Scientist: A methionine on one helix of the target, a DUF29 domain-containing protein, lies among several side chains of a 63-residue minibinder.
The target is: MENLYESDYHGWIARQRELLKNNRLNELDIPNLLEAMEQEMGNNHHTLESHLKILLLHLLKYQHQVEVINPVLPVPYNCREWFASIDRARDDIRSLLRRNPSLKRETGATLCEVYHSAKRMAIKEMNRYVQKHQQLDNNSYPPECPWIFEQVIEDDWLPCD
The starting binder is: RRKFRLKNGISEEELIEALDNFLDRLDYIYNGDDADEEDFEEFFNISYDAEDLFEATIEYADQ

Here is the predicted structure of the unmutated complex.
Amino acid sequence: MENLYESDYHGWIARQRELLKNNRLNELDIPNLLEAMEQEMGNNHHTLESHLKILLLHLLKYQHQVEVINPVLPVPYNCREWFASIDRARDDIRSLLRRNPSLKRETGATLCEVYHSAKRMAIKEMNRYVQKHQQLDNNSYPPECPWIFEQVIEDDWLPCD
Amino acid sequence: RRKFRLKNGISEEELIEALDNFLDRLDYIYNGDDADEEDFEEFFNISYDAEDLFEATIEYADQ
């Protein structure tokens, strides 16, 4: 049947509200109503996880680049693309928390939860272009997240300032 | 796609009120620029309360 939920979300909202107004309960799009509710509650926590993982990934790559790699390069990498990713992740997290204030109590725990995944990704991505003698392993980063949420979210904060 | 049904004992009035609150809030959030922290906290609670009226069935639809 027509899938207004996917093609015209505002129209789908208006239709469901019209059905309610006219007591046409058997015509409600219950499956998509429930999906929309679940997306609000579950999607937002997963979105926070994804944004924090991206943020930590680039902070970890930046830290290793400037502390370990850049000092031994003839021309240091300027990390411009990583700054863009960091800025976007911070903006996305702030927007998410403004829209979903109940997630604010989850930020510290979520940061700790995603750290190991972000560390693994940082090692993998850095190892794509460093020399063989510069290969990273689990000892290249602390076993637990070295930063708190208040640090990582702060504009212009970078490790190694 | 999962199958759902309304929990036993939920009246039509309760269903209408919960869905109307949810859809009103959903429309407000998607159309508004001025939503604040309290607005988003209320939306989470309304979403939770509306979803709580339903239960998943054990039987899943084949796709």

Colleague: That is target M41, which faces the binder's second helix. The structures and binding outcomes here are all computational predictions, with no experimental measurements behind them.

Scientist: Take the binder substitutions L23Y and Y48V. L23, in the first helix, touches target Q16, R17 and L33, while Y48, in the second, meets target M41. Would this variant be predicted to bind less well than the start?

Colleague: Yes, it is predicted to, and it has no reliable pose. Tyrosine may crowd position 23 or valine may fall short of target M41, but the effects can't be separated.

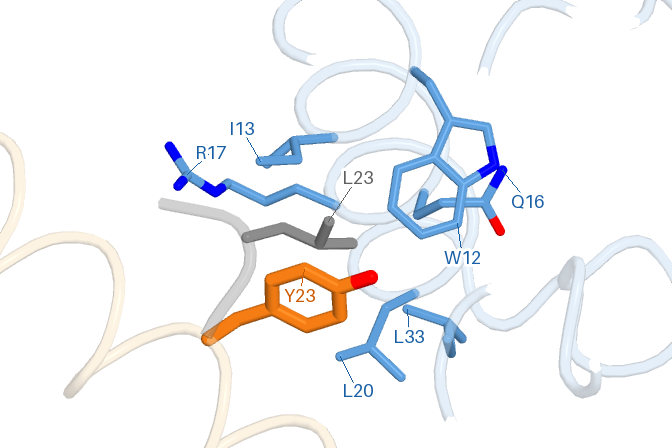
L23Y near target Q16, R17 and L33, with the old side chain gray, the new one orange and target residues blue. Each close-up shows one of several predicted models, with close polar atoms joined by dashes; the discussion ignores those that don't recur across predictions.

Scientist: Might L23F, at that same contact, be expected to bind more poorly when paired with R1L? R1 is a loop residue without a steady partner.

Colleague: Yes, poorer binding is expected, again with an uncertain pose. Both aromatic replacements accompany a loss, hinting that leucine fits better, though neither comes alone.

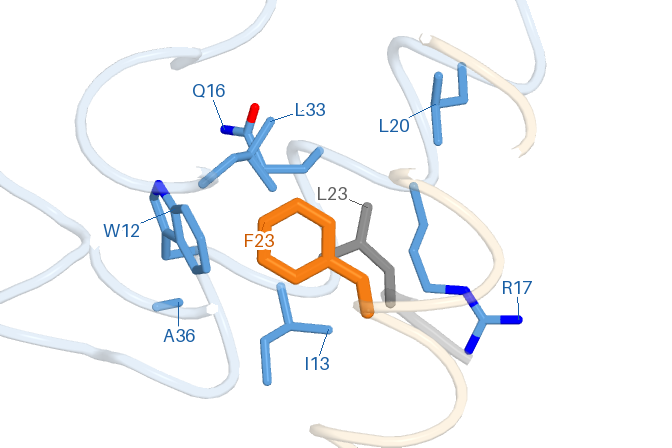
L23F, overlaid on the earlier pose, near target Q16, R17 and L33.

Scientist: Binder A50, in the second helix, rests against target M37. How would you categorise the predicted effect of A50L: affinity-enhancing, reducing or neutral?

Colleague: Affinity-reducing, by prediction. The new contacts are unclear, but this substitution stands alone, so I infer there is little room for a larger side chain.

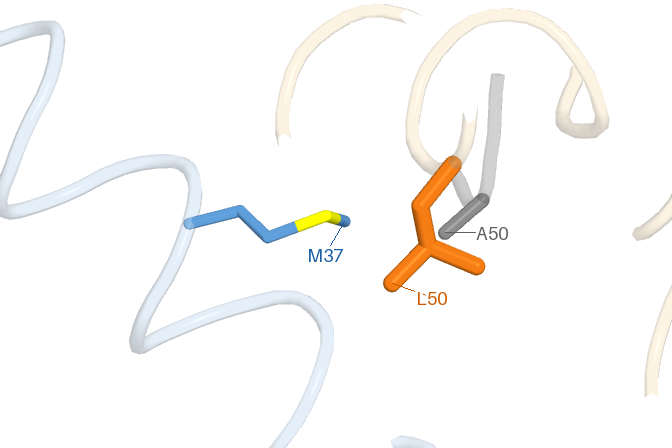
A50L beside target M37.

Scientist: Would you expect R1E, I16L, D27V and F54M to help engagement? R1 is free of the target, I16 touches target L25, D27 meets target I13 and forms a salt bridge with R17, and F54 covers target I30 and L34.

Colleague: No, they should hinder it. No dependable pose emerges. Valine cannot keep the salt bridge, which is one possible cost among several.

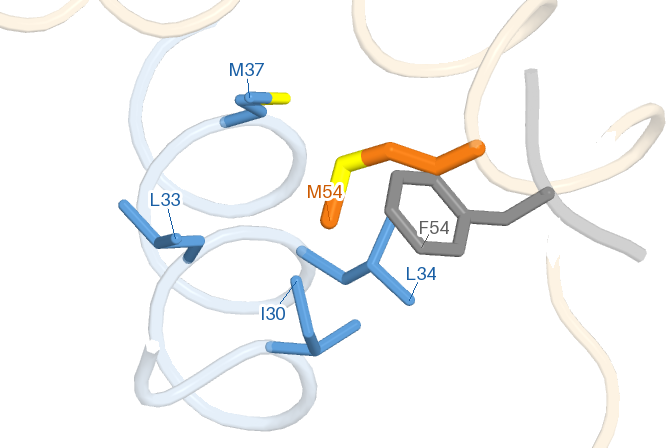
F54M near target I30, L33, L34 and M37.

Scientist: Should I prioritize N31Y, A35Q, Y48I and F54G? N31 grazes target H10, and loop residue A35 has no steady contact. Y48 and F54 still sit on target M41 and the I30/L34 patch.

Colleague: No, deprioritize it; predicted binding falls, and the placement is unresolved. Glycine removes a hydrophobic side chain and may loosen the helix, although any of the four could contribute.

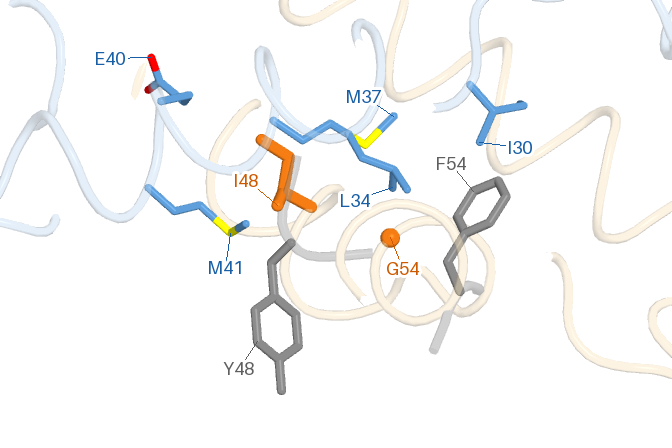
F54G and Y48I, overlaid on the earlier pose, near target I30, L34 and M41.

Scientist: Would the I16V, F22V, L26M and F40L variant be expected to bind less well? On the target, I16 touches L25, F22 touches A36 and M37, L26 touches Y9 and I13, and F40 touches R99 and P101.

Colleague: Yes, less well in the prediction, with no trustworthy pose. Shrinking several hydrophobic side chains at once may leave gaps.

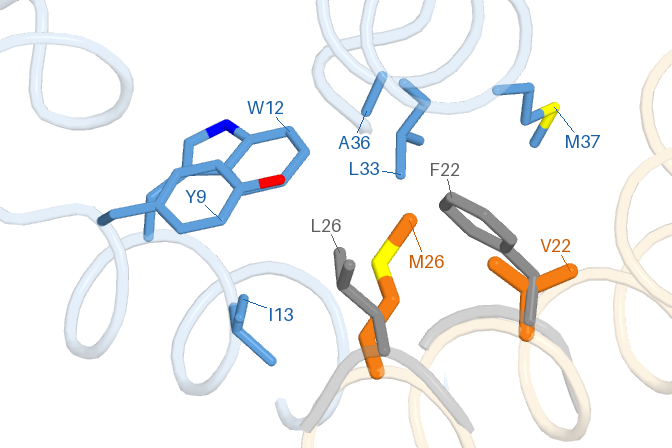
L26M and F22V, overlaid on the earlier pose, near target Y9, I13, A36 and M37.

Scientist: Binder D20, in the first helix, only brushes target L20. Might the D20K variant be expected to bind more poorly?

Colleague: Yes, poorer binding is expected, so the start remains the running best. Without a clear pose, repulsion from target R17 or K21 is only a guess.

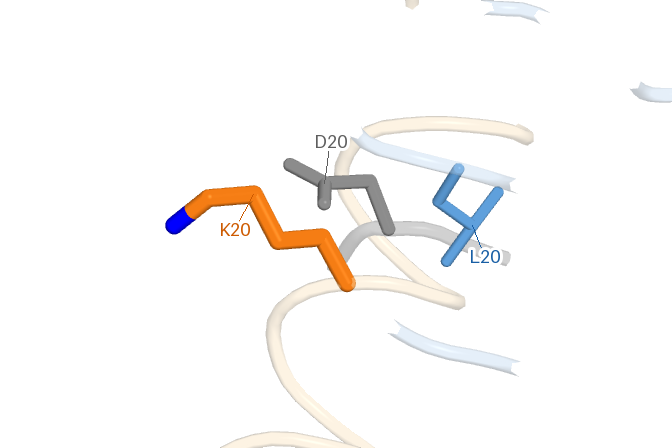
Binder D20K beside target L20.

Scientist: Categorise N31F, which replaces the first-helix asparagine that grazes target H10.

Colleague: Predicted to be affinity-enhancing, and it becomes the running best. F31 lies against target Y9, H10 and I13, and binder F22 gains target L33. The ring probably covers a patch that asparagine leaves exposed. The earlier N31Y also supplies a ring, but its companions may mask any benefit.

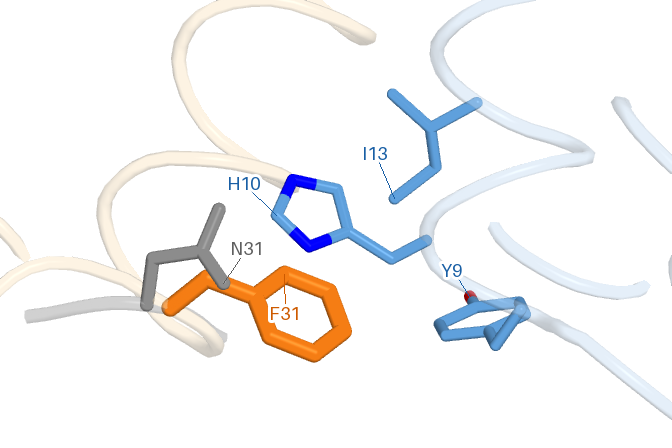
N31F near target Y9, H10 and I13, with the old binder overlaid on the new pose.

Scientist: On that background, would you expect I16V, L26E, F40Q and E41D to help? I16 meets target L25, L26 meets target Y9 and I13, and F40 now skims target R99 and N100. E41 touches target R98, R99 and P101, with a backbone hydrogen bond to R99.

Colleague: No, they should hinder engagement severely. The pose is uncertain, but putting a charge in place of hydrophobic L26 is a plausible contributor.

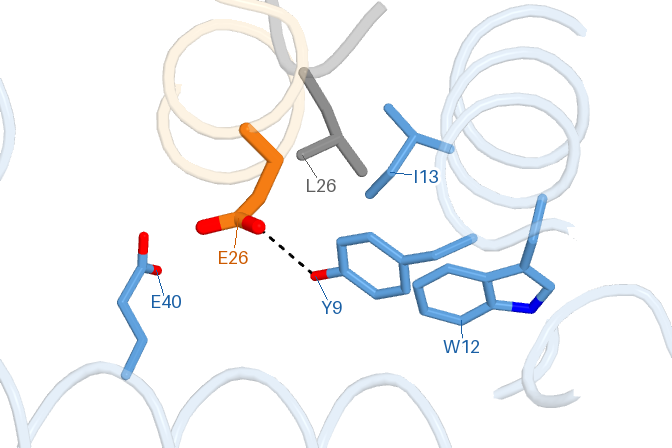
L26E near target Y9, W12, I13 and E40.

Scientist: Should I prioritize D20L, F44E, Y48I and F54L? In the running best, D20 forms a salt bridge with target R17. F44 touches target M41, N44 and S102, Y48 touches target M41 and R105, and F54 touches target I30 and L34.

Colleague: Yes; predicted binding rises, and all four carry forward. Binder L20 nestles against target R17, L20 and K21. E44 keeps contact with target M41 and hydrogen-bonds to the backbone of target G42, N43 and N44. I48 retains target M41, and L54 adds target M37.

Elsewhere, binder E41 gains a salt bridge to target R99, and binder N45 a hydrogen bond to target N100. Binder R2 loses its salt bridge to target E38, and binder L19 and F22 lose target L33. The backbone bonds and new packing may outweigh those losses, but no single substitution can take the credit.

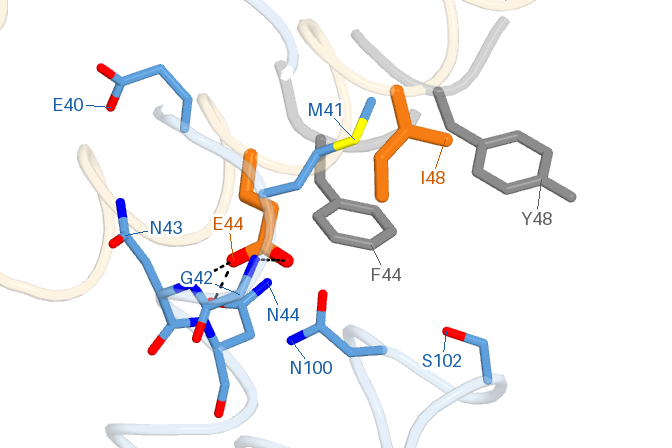
F44E and Y48I near target M41, G42, N43 and N44.

Scientist: Would N45E with I58L be predicted to bind less well than this running best? N45 has that bond to target N100, and I58, on the second strand, touches target I30.

Colleague: No, about as well by prediction, so neither is kept. E45 has no steady partner, L58 meets target L34, and the pose shifts. Binder F22, L23 and R25 gain contacts while F4 and L26 lose some, perhaps an even trade.

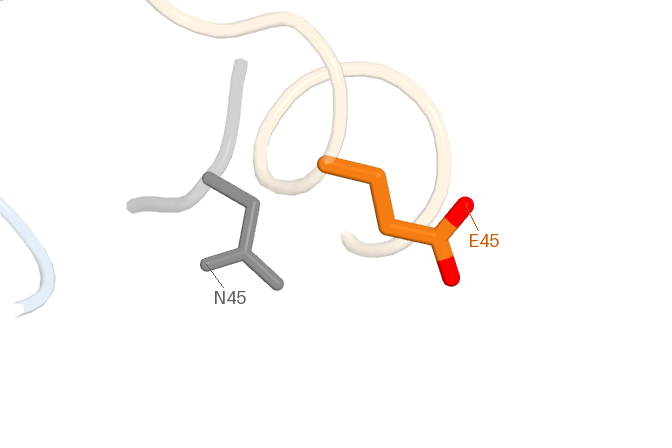
N45E, with the old binder overlaid on the new pose and no target residue close enough to draw.

Scientist: Might the F4Y, F31W, E44D and E51M variant be expected to bind more poorly? F4, on the first strand, touches target I30. F31 covers target Y9, H10 and I13, and E44 holds the target backbone. E51 touches target M37 and M41, near the like charge of target E38.

Colleague: Yes, poorer binding is expected. Y4 loses steady contact, W31 keeps only target H10, and M51 touches target M37 and E38. D44 loses the backbone bonds and sits near negative target E40, suggesting aspartate is too short. Binder N45 and L54 also lose contacts, so the blame may be shared.

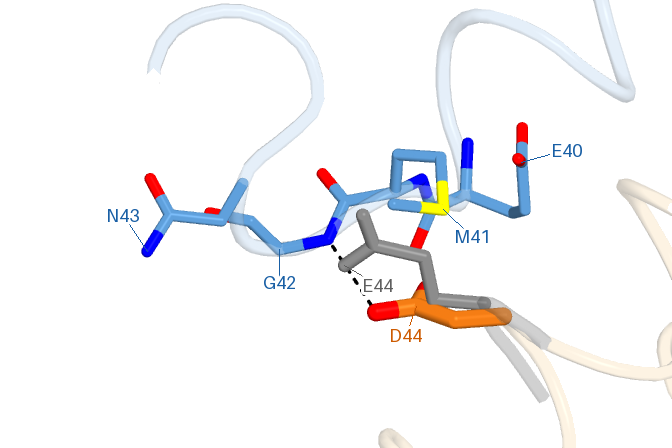
E44D near target E40, M41, G42 and N43, with the old binder overlaid on the new pose.

Scientist: Categorise R2K, E12R, F22L and L23H together. R2 brushes target P31, E12 touches target L25, F22 meets target A36 and M37, and L23 sits among target I13, Q16, R17 and L33.

Colleague: Strongly affinity-reducing in the prediction, with no reliable pose. A polar ring at 23 and a smaller side chain at 22 may disrupt the hydrophobic packing, consistent with the earlier variants there.

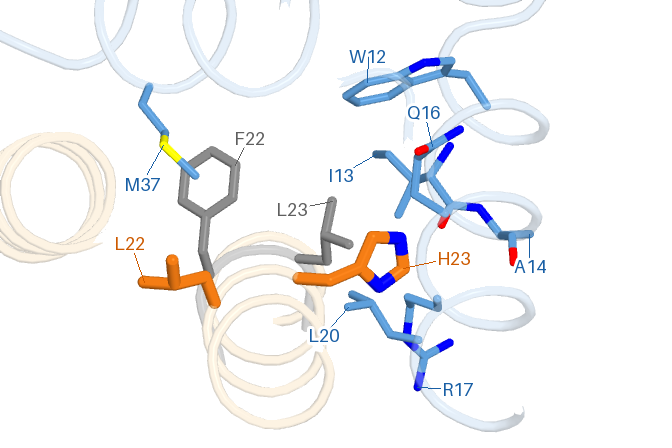
L23H and F22L, overlaid on the earlier pose, near target I13, Q16, R17 and M37.

Scientist: Would you expect E12K and E51H to help? E12 rests on target L25, and E51 still lies on target M37 and M41, close to E38.

Colleague: Yes, they should help, and both join the running best. K12 keeps target L25. H51 touches target L34, M37, E38 and M41 and hydrogen-bonds to E38, while binder E55 gains target L34. Trading repulsion for a hydrogen bond, which the earlier methionine cannot donate, is a likely reason, though K12 may contribute.

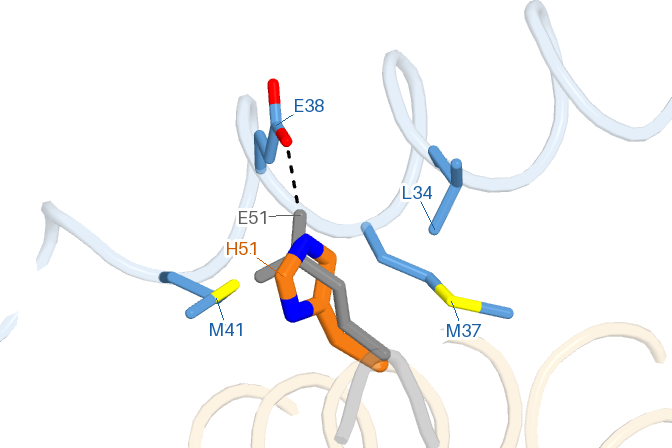
E51H among target L34, M37, E38 and M41.

Scientist: Should I prioritize N45E alone, giving up the asparagine's hydrogen bond to target N100?

Colleague: No particular reason; predicted binding is about unchanged, and N45 stays. E45 touches target N100 and P101 and hydrogen-bonds to target S102, apparently exchanging one polar contact for another.

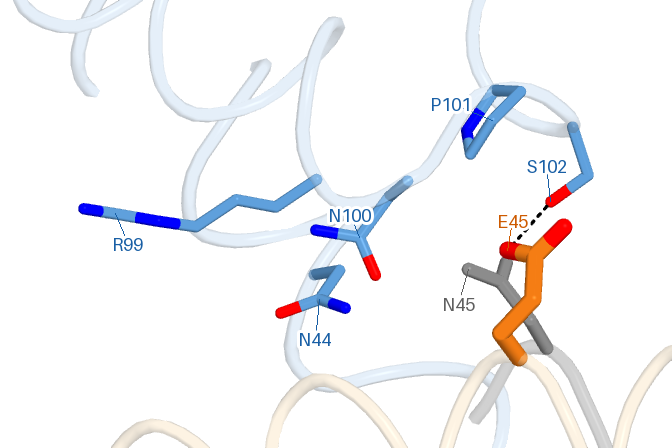
N45E near target N100, P101 and S102.

Scientist: Would L19H with D27N be expected to bind less well? In the first helix, L19 touches target L20, and D27 now hydrogen-bonds to target H10.

Colleague: Yes, it is modelled to bind less well. H19 reaches target L20, L33 and M37, while N27 only skims target H10, I13 and R17. The pose shifts, giving binder F22, Y30 and D49 new contacts but taking F4 off target I30 and P31, and L6 off target L25. A polar ring in hydrophobic surroundings and the lost bond may both cost something.

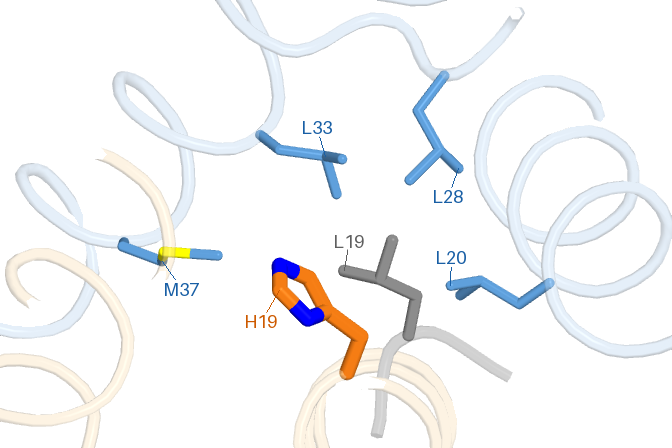
L19H near target L20, L28, L33 and M37.

Scientist: Which design is best overall?

Colleague: The one carrying E12K, D20L, N31F, F44E, Y48I, E51H and F54L. It is predicted to bind far better than the start, with a confidently modelled interface.
Its sequence is: RRKFRLKNGISKEELIEALLNFLDRLDYIYFGDDADEEDFEEFENISIDAHDLLEATIEYADQ

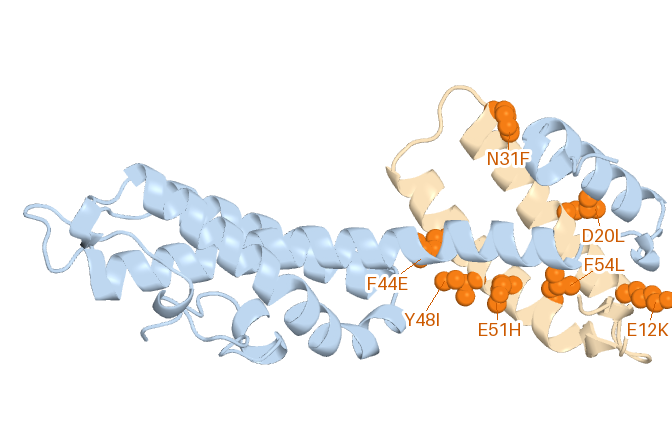
The final complex, with the target pale blue, the binder pale orange and side chains that differ from the start as orange spheres.

Scientist: So what does this target want from a binder?

Colleague: The predictions favor a well-fitted hydrophobic face. On the binder's first helix, that means phenylalanine at 31 over target Y9, H10 and I13, the only gain traced to a single substitution, along with F22 and leucines at 19, 20, 23 and 26. On the second, they favor a small residue at 50 against target M37, and accept aliphatic side chains at 48 and 54 against target M41 and L34.

They also favor specific polar partners, although the evidence comes from combined substitutions: glutamate at 44, long enough to reach the backbone of target N43 and N44, and histidine at 51 to bond with target E38. Position 45 accepts asparagine or glutamate. The predictions argue against leucine at 50 and lysine at 20 and, more tentatively, against rings at 23, smaller residues at 22, polar ones at 19 or 26, and glycine at 54.